A leucine at the end of a strand, flanked by other hydrophobic side chains and followed by a loop, marks this site on the target, a proteinase inhibitor.

Target sequence: MSDCRGKNSWPELKGTEGDAAVRIIERENRFVDAQIVLEGTIVTQDFRCDRVRVWVDTNGIVTRVPQIG

Starting minibinder, 86 residues: NLKLKEKIFERILREMRKLFKKIGKGKKFEKVEKFFRRQVKRTGDYKNIVEQMKGYFVANAKDKLGKDGEKFIKMMEEAIEELAKQ

A model of the two together, with the target as the first chain:
Amino acid sequence: MSDCRGKNSWPELKGTEGDAAVRIIERENRFVDAQIVLEGTIVTQDFRCDRVRVWVDTNGIVTRVPQIG
Amino acid sequence: NLKLKEKIFERILREMRKLFKKIGKGKKFEKVEKFFRRQVKRTGDYKNIVEQMKGYFVANAKDKLGKDGEKFIKMMEEAIEELAKQ
């Protein structure tokens, strides 16, 4: 059971540039680290309140709604 | 130190490129390689990027490579351990 602080989802950032998305996320929730991940990568299946994965294509465009997890 | 981290990263990229070429995905890997180079330059976090390279390789290439895939995964794991000490 986790009780994460602050904004937890950024639907407005899907389709935006990933580096800019990271900056916005970390500005809007100071408790998270936003990490760019290339679409198609196997990642750990754990849950963390301090992490937002920003999934991007090879052009660096956000492919999923970023959210805490 | 930075030169050691760069040497490790370039070795991993070179082997990964070779293996993707072997399975007929060399052209696809060109875009992926540029992506990983950009991310290393942006973040300076060589360990994290090699960890992501391992995750990408496992998802997209490992099953097509048998023992060569297993050997490369071990090489990346050793590189990650070495990068953690830097």

None of these binders has been made or tested; structures and binding effects alike are predictions. The binder's second and third helices lie around that leucine, target L38. Each mutant is built from and compared with the reference, the best design so far. Residues belong to the binder unless marked as the target's.

Does the Q52Y, A59G mutant gain or lose predicted affinity compared with the starting design?

Result: It gains affinity and becomes the reference. On helix 3, Q52 hydrogen-bonds to the backbone of target I36, whereas Y52 bonds to target Q35 and lies against target Q35, V37 and V43. G59 gives up most of alanine's contact with target I42. The broader aromatic surface may help, but neither replacement can be credited alone.

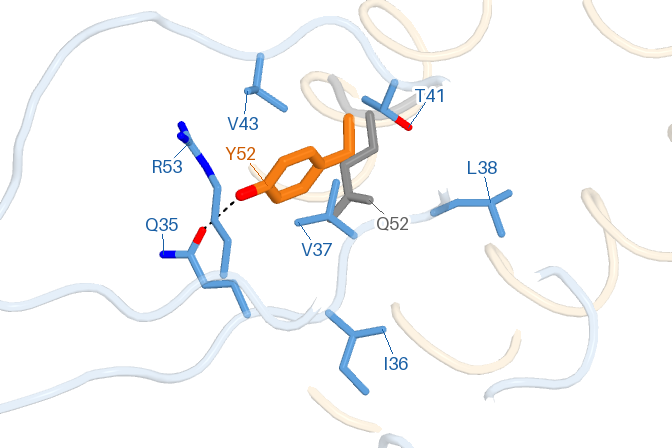
Q52Y near target Q35, V37 and V43, with the old side chain gray, the new one orange and target residues blue. These views use one predicted model apiece and draw its polar contacts as dashes; a bond that most other predictions lack is treated as absent in the text.

Is the predicted effect of R42M on affinity positive, negative, or null?

Result: Negative. R42, on helix 2, forms a salt bridge with target D19 and touches target I36. Methionine reaches the aspartate but cannot pair with its charge, which probably explains the loss.

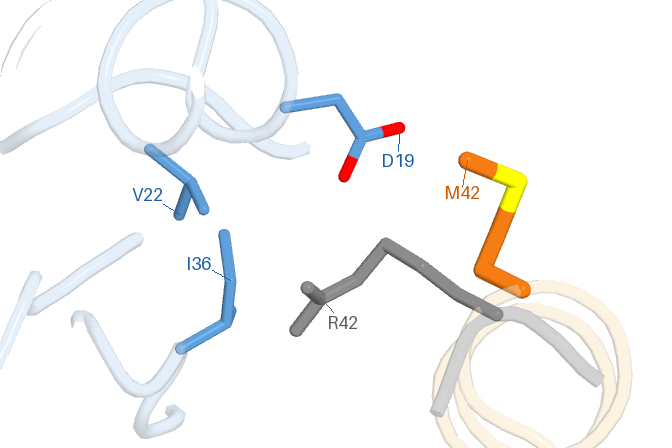
R42M with target D19, V22 and I36.

After Q39V and N48L, is the binder expected to bind more or less avidly?

Result: Apparently neither, so the reference stands. Valine on helix 2 largely loses Q39's contact with target I36, while leucine on helix 3 settles against target Q35, which N48 only grazes. The effects may cancel.

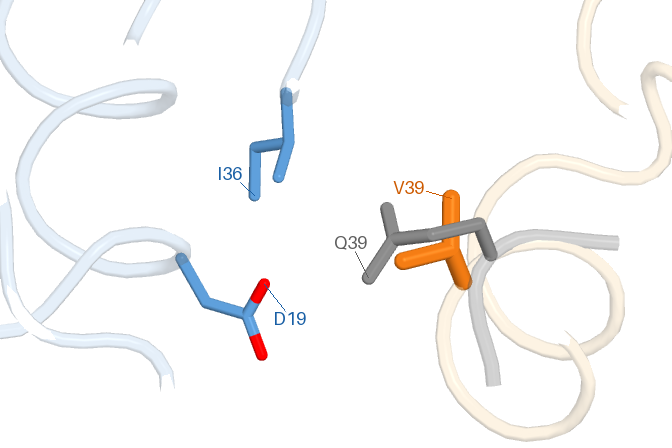
Q39V with target D19 and I36.

Quick check on Y52N: predicted gain, loss, or wash?

Result: Wash, and Y52 stays. Asparagine loses tyrosine's hydrogen bond and packing, only brushing target I36 and T41. Other contacts shift, with F35 meeting target T58 and F36 meeting target L38, which may compensate.

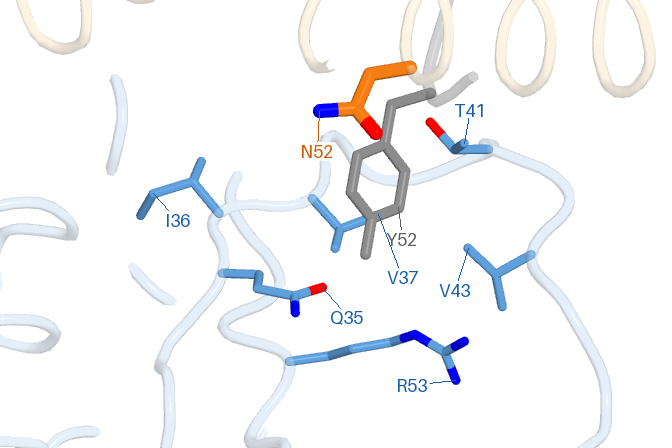
Y52N with target Q35, I36, T41 and V43.

Relative to the reference, is the Q39L, N60T mutant modelled as a tighter or a looser binder?

Result: Much looser. L39 still touches target I36, but T60 on helix 3 merely rests against target G40, losing N60's hydrogen bond to its backbone. R42 and Y52 also lose some packing. Either lost amide could matter.

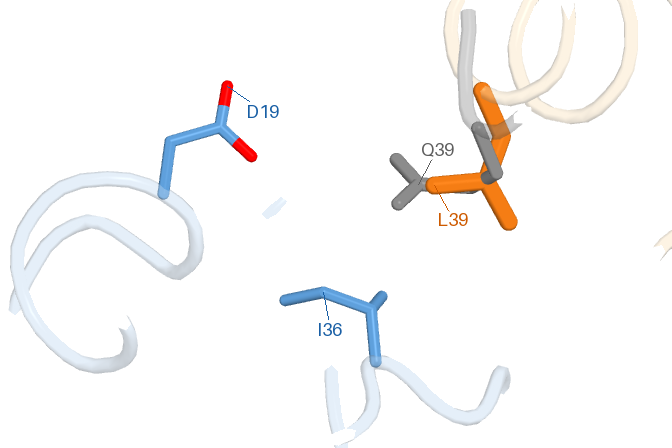
Q39L with target D19 and I36.

Does the M53A mutant gain or lose computed affinity?

Result: Neither; affinity is conserved, and M53 stays. Neither side chain at this helix 3 position makes lasting contact with the target.

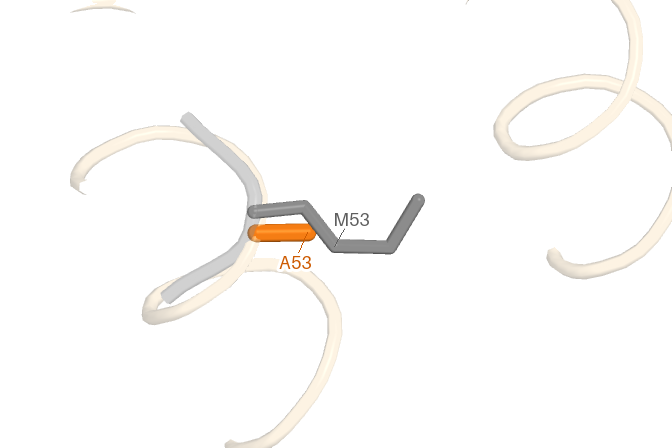
M53A, with no target residue near enough to draw.

Is the computed effect of K28E on affinity positive, negative, or null?

Result: Positive, and this mutant becomes the reference. Neither residue at this helix 2 position steadily touches the target, so contacts do not explain the gain. Reduced repulsion within a lysine-rich helix is one possibility.

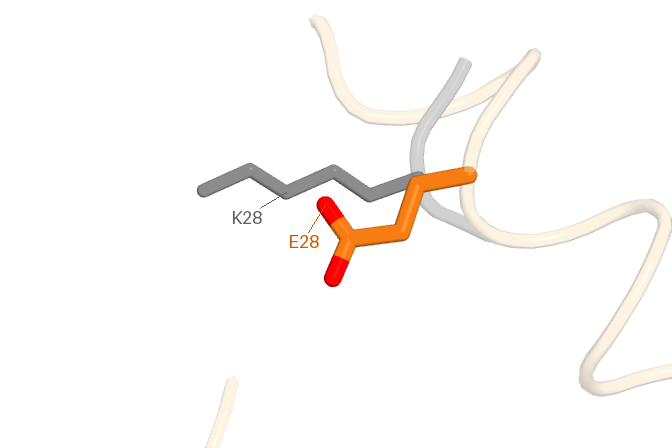
K28E, with no target residue near enough to draw.

After Q39F, is the binder predicted to bind more or less avidly?

Result: Far less avidly, it seems. Q39 fits against target I36, whereas the mutant cannot be placed reliably on the target. The ring may be too bulky for this space.

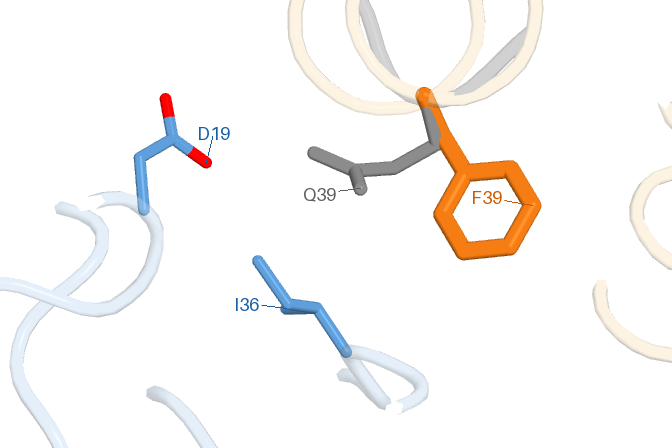
Q39F laid onto the reference's pose, with target D19 and I36.

Quick check on F35I with Y56R: predicted gain, loss, or wash?

Result: A large loss. In the reference, F35 on helix 2 covers target I36 and L38, and Y56 on helix 3 also meets that leucine. The mutant docks differently, with I35 against target D19 and R56 forming salt bridges to target E17 and D19. The new charge pairs apparently cannot replace the aromatic packing.

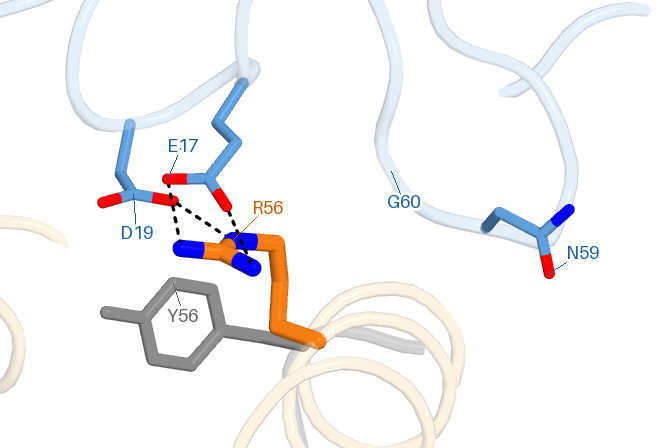
Y56R with target E17 and D19, the old binder laid onto the new pose.

Is the Y52I mutant predicted to bind more tightly or more loosely than the reference?

Result: Much more loosely. In this reference, Y52 hydrogen-bonds to target Q35 and R53 and covers target V37 and V43; isoleucine only skims target I36, L38 and T41. Asparagine sheds similar contacts harmlessly, so their loss is not a sufficient explanation. Isoleucine's branching near the backbone may fit poorly here.

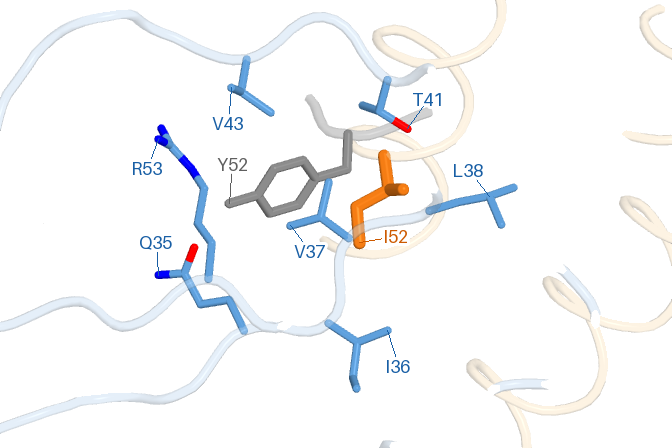
Y52I with target Q35, V37, V43 and R53.

Does the R38I, Y56N mutant gain or lose modelled affinity?

Result: It loses a great deal. On helix 2, I38 gives up R38's salt bridge to target D19, while N56 scarcely reaches target L38, where tyrosine rests. Charge pairing and hydrophobic cover disappear together, so their shares are unknown.

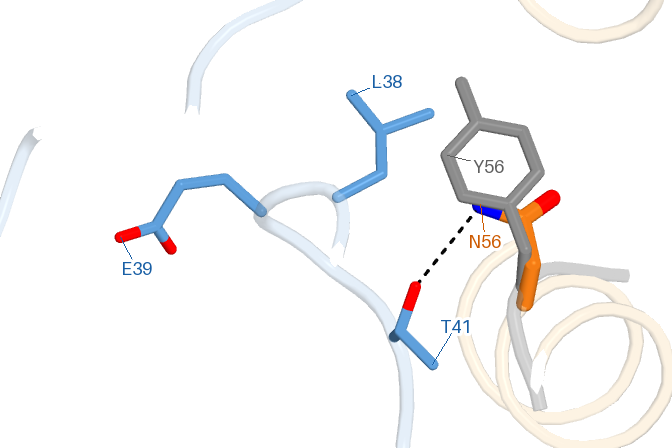
Y56N with target L38, E39 and T41.

Is the expected effect of G55N on affinity positive, negative, or null?

Result: Strongly negative. G55 on helix 3 makes a backbone-to-backbone hydrogen bond with target I42, and the mutant finds no convincing bound arrangement. Having no side chain probably lets glycine approach the target's loop closely enough to bond.

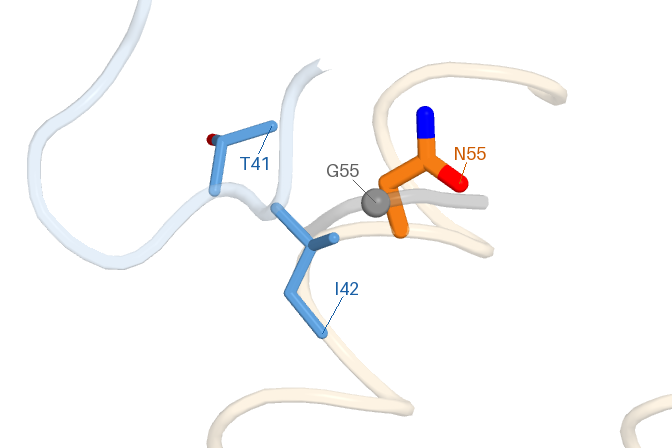
G55N with target T41 and I42.

After K31N, does the modelled binder bind more or less avidly?

Result: Apparently neither, and K31 stays. Its hydrogen bond from helix 2 to target N59 gives way to a glancing contact with target T58, so that bond seems dispensable.

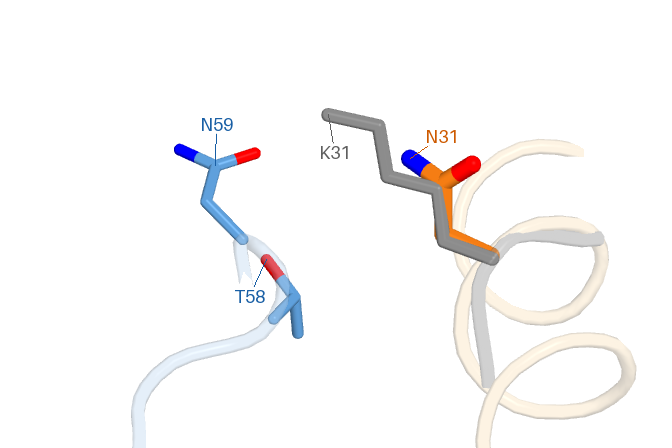
K31N with target T58 and N59.

Quick check on F35L with Y52N: computed gain, loss, or wash?

Result: Wash, and neither is kept. L35 retains contact with target L38 but not target I36, while N52 again sheds tyrosine's contacts. A smaller hydrophobic residue seems adequate at position 35, at least in this pairing.

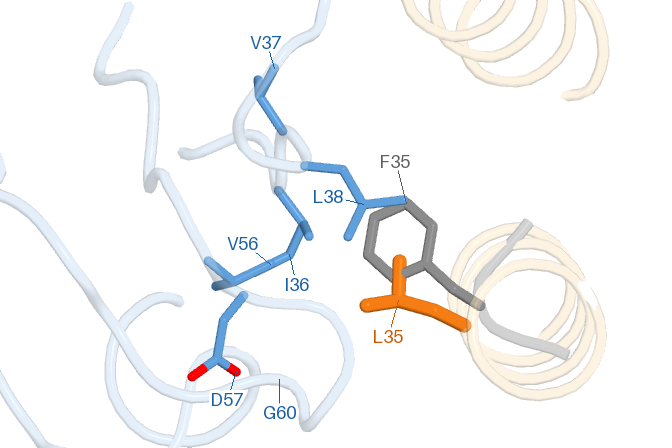
F35L with target I36, L38 and V56.

Relative to the reference, is the G55N, G59A mutant predicted to be a tighter or a looser binder?

Result: Far looser. G55 bonds to target I42 and G59 lightly touches the same loop, but the mutant has no dependable placement. Restoring the original alanine does not rescue G55N.

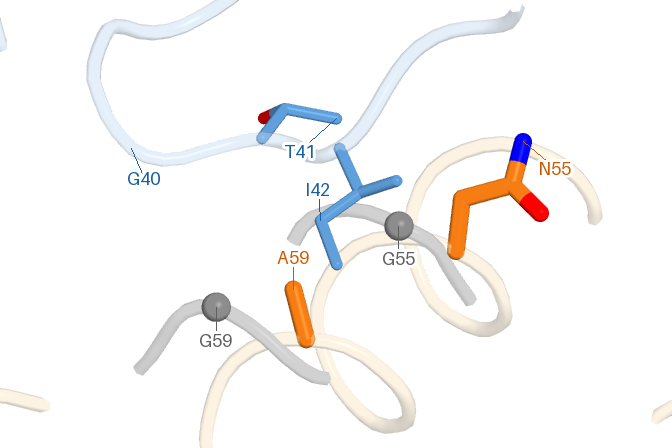
G55N and G59A with target G40, T41 and I42.

Does the F35E, G55N mutant gain or lose predicted affinity?

Result: It loses heavily, and no trustworthy complex emerges. Glutamate brings charge to where F35 covers target I36 and L38, which is plausibly unfavorable, but G55N alone already produces such a loss.

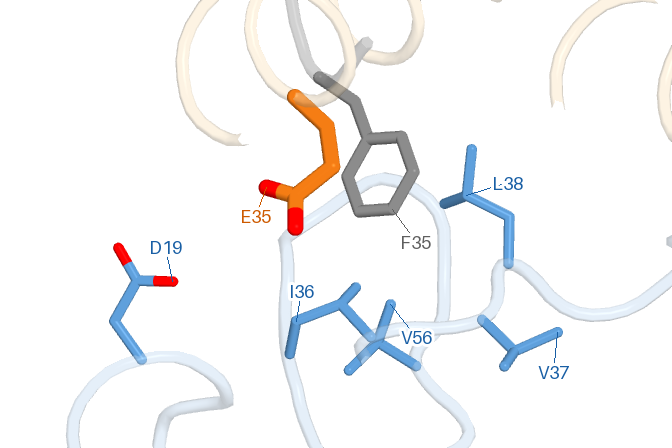
F35E with target I36, L38 and V56.

Is the modelled effect of Q39N with Y52N on affinity positive, negative, or null?

Result: Strongly negative. The shorter N39 hardly reaches target I36, N52 loses tyrosine's bonds and packing, and K31 loses its bond to target N59. Since Y52N is tolerated elsewhere, suspicion falls on Q39N or the combination.

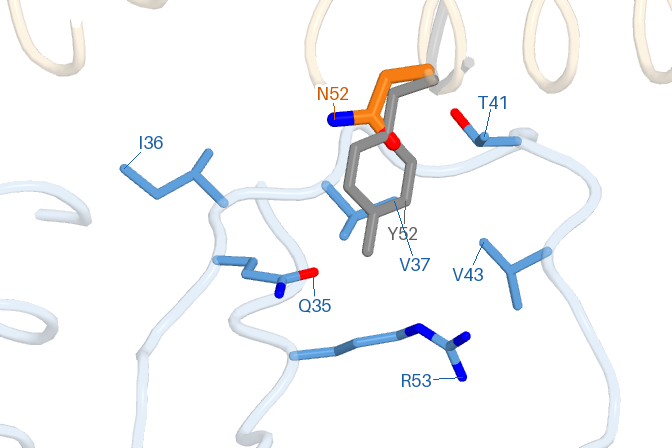
Y52N with target Q35, V37, V43 and R53.

After N48L alone, is the binder expected to bind more or less avidly?

Result: More avidly, it seems, and the replacement is kept. Leucine lies against target Q35, which asparagine only grazes, probably burying more surface. This suggests that Q39V offsets the benefit in the earlier pair, though the reference differs.

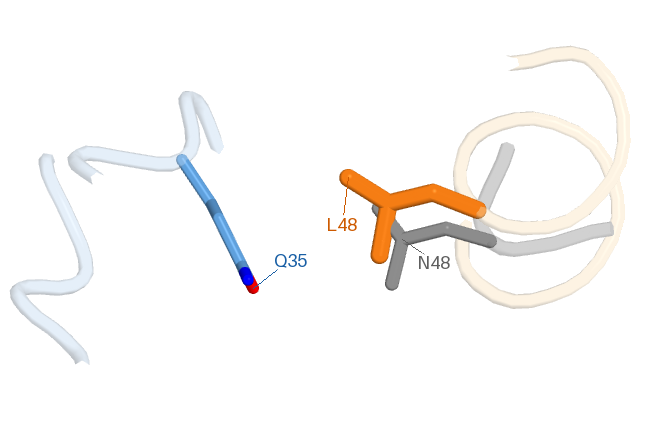
N48L with target Q35.

This mutant is the best design overall. It carries K28E, N48L, Q52Y and A59G, has a confidently modelled interface, and is predicted to bind far better than the start.

Final sequence: NLKLKEKIFERILREMRKLFKKIGKGKEFEKVEKFFRRQVKRTGDYKLIVEYMKGYFVGNAKDKLGKDGEKFIKMMEEAIEELAKQ

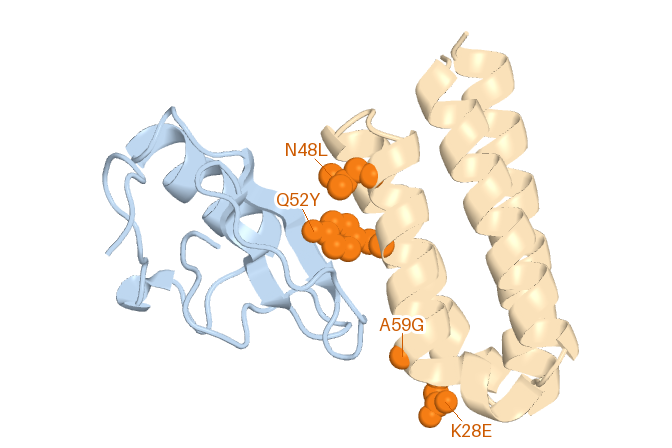
The final complex, with the target pale blue, the binder pale orange and side chains that differ from the start as orange spheres.

What does this target want from a binder?

The predictions favor hydrophobic cover over target I36 and L38, supplied by V32, F35 and Y56, with leucine apparently acceptable at 35. Along the target's loop, they favor glycine at 55 for the backbone bond to target I42, with V58 against that residue and N60 bonding to target G40. Near target D19, they favor arginine at 42, accompanied by R38, and glutamine at 39, which in the final model both bonds to that aspartate and touches target I36. Leucine at 48 suits target Q35, position 52 accepts tyrosine or asparagine, and glutamate is preferred to lysine at 28, outside the contact surface.

The predictions disfavor asparagine at 55, phenylalanine at 39, isoleucine at 52 and uncharged methionine at 42. Replacing R38, Y56 or N60 also looks risky, although that evidence comes only from paired replacements.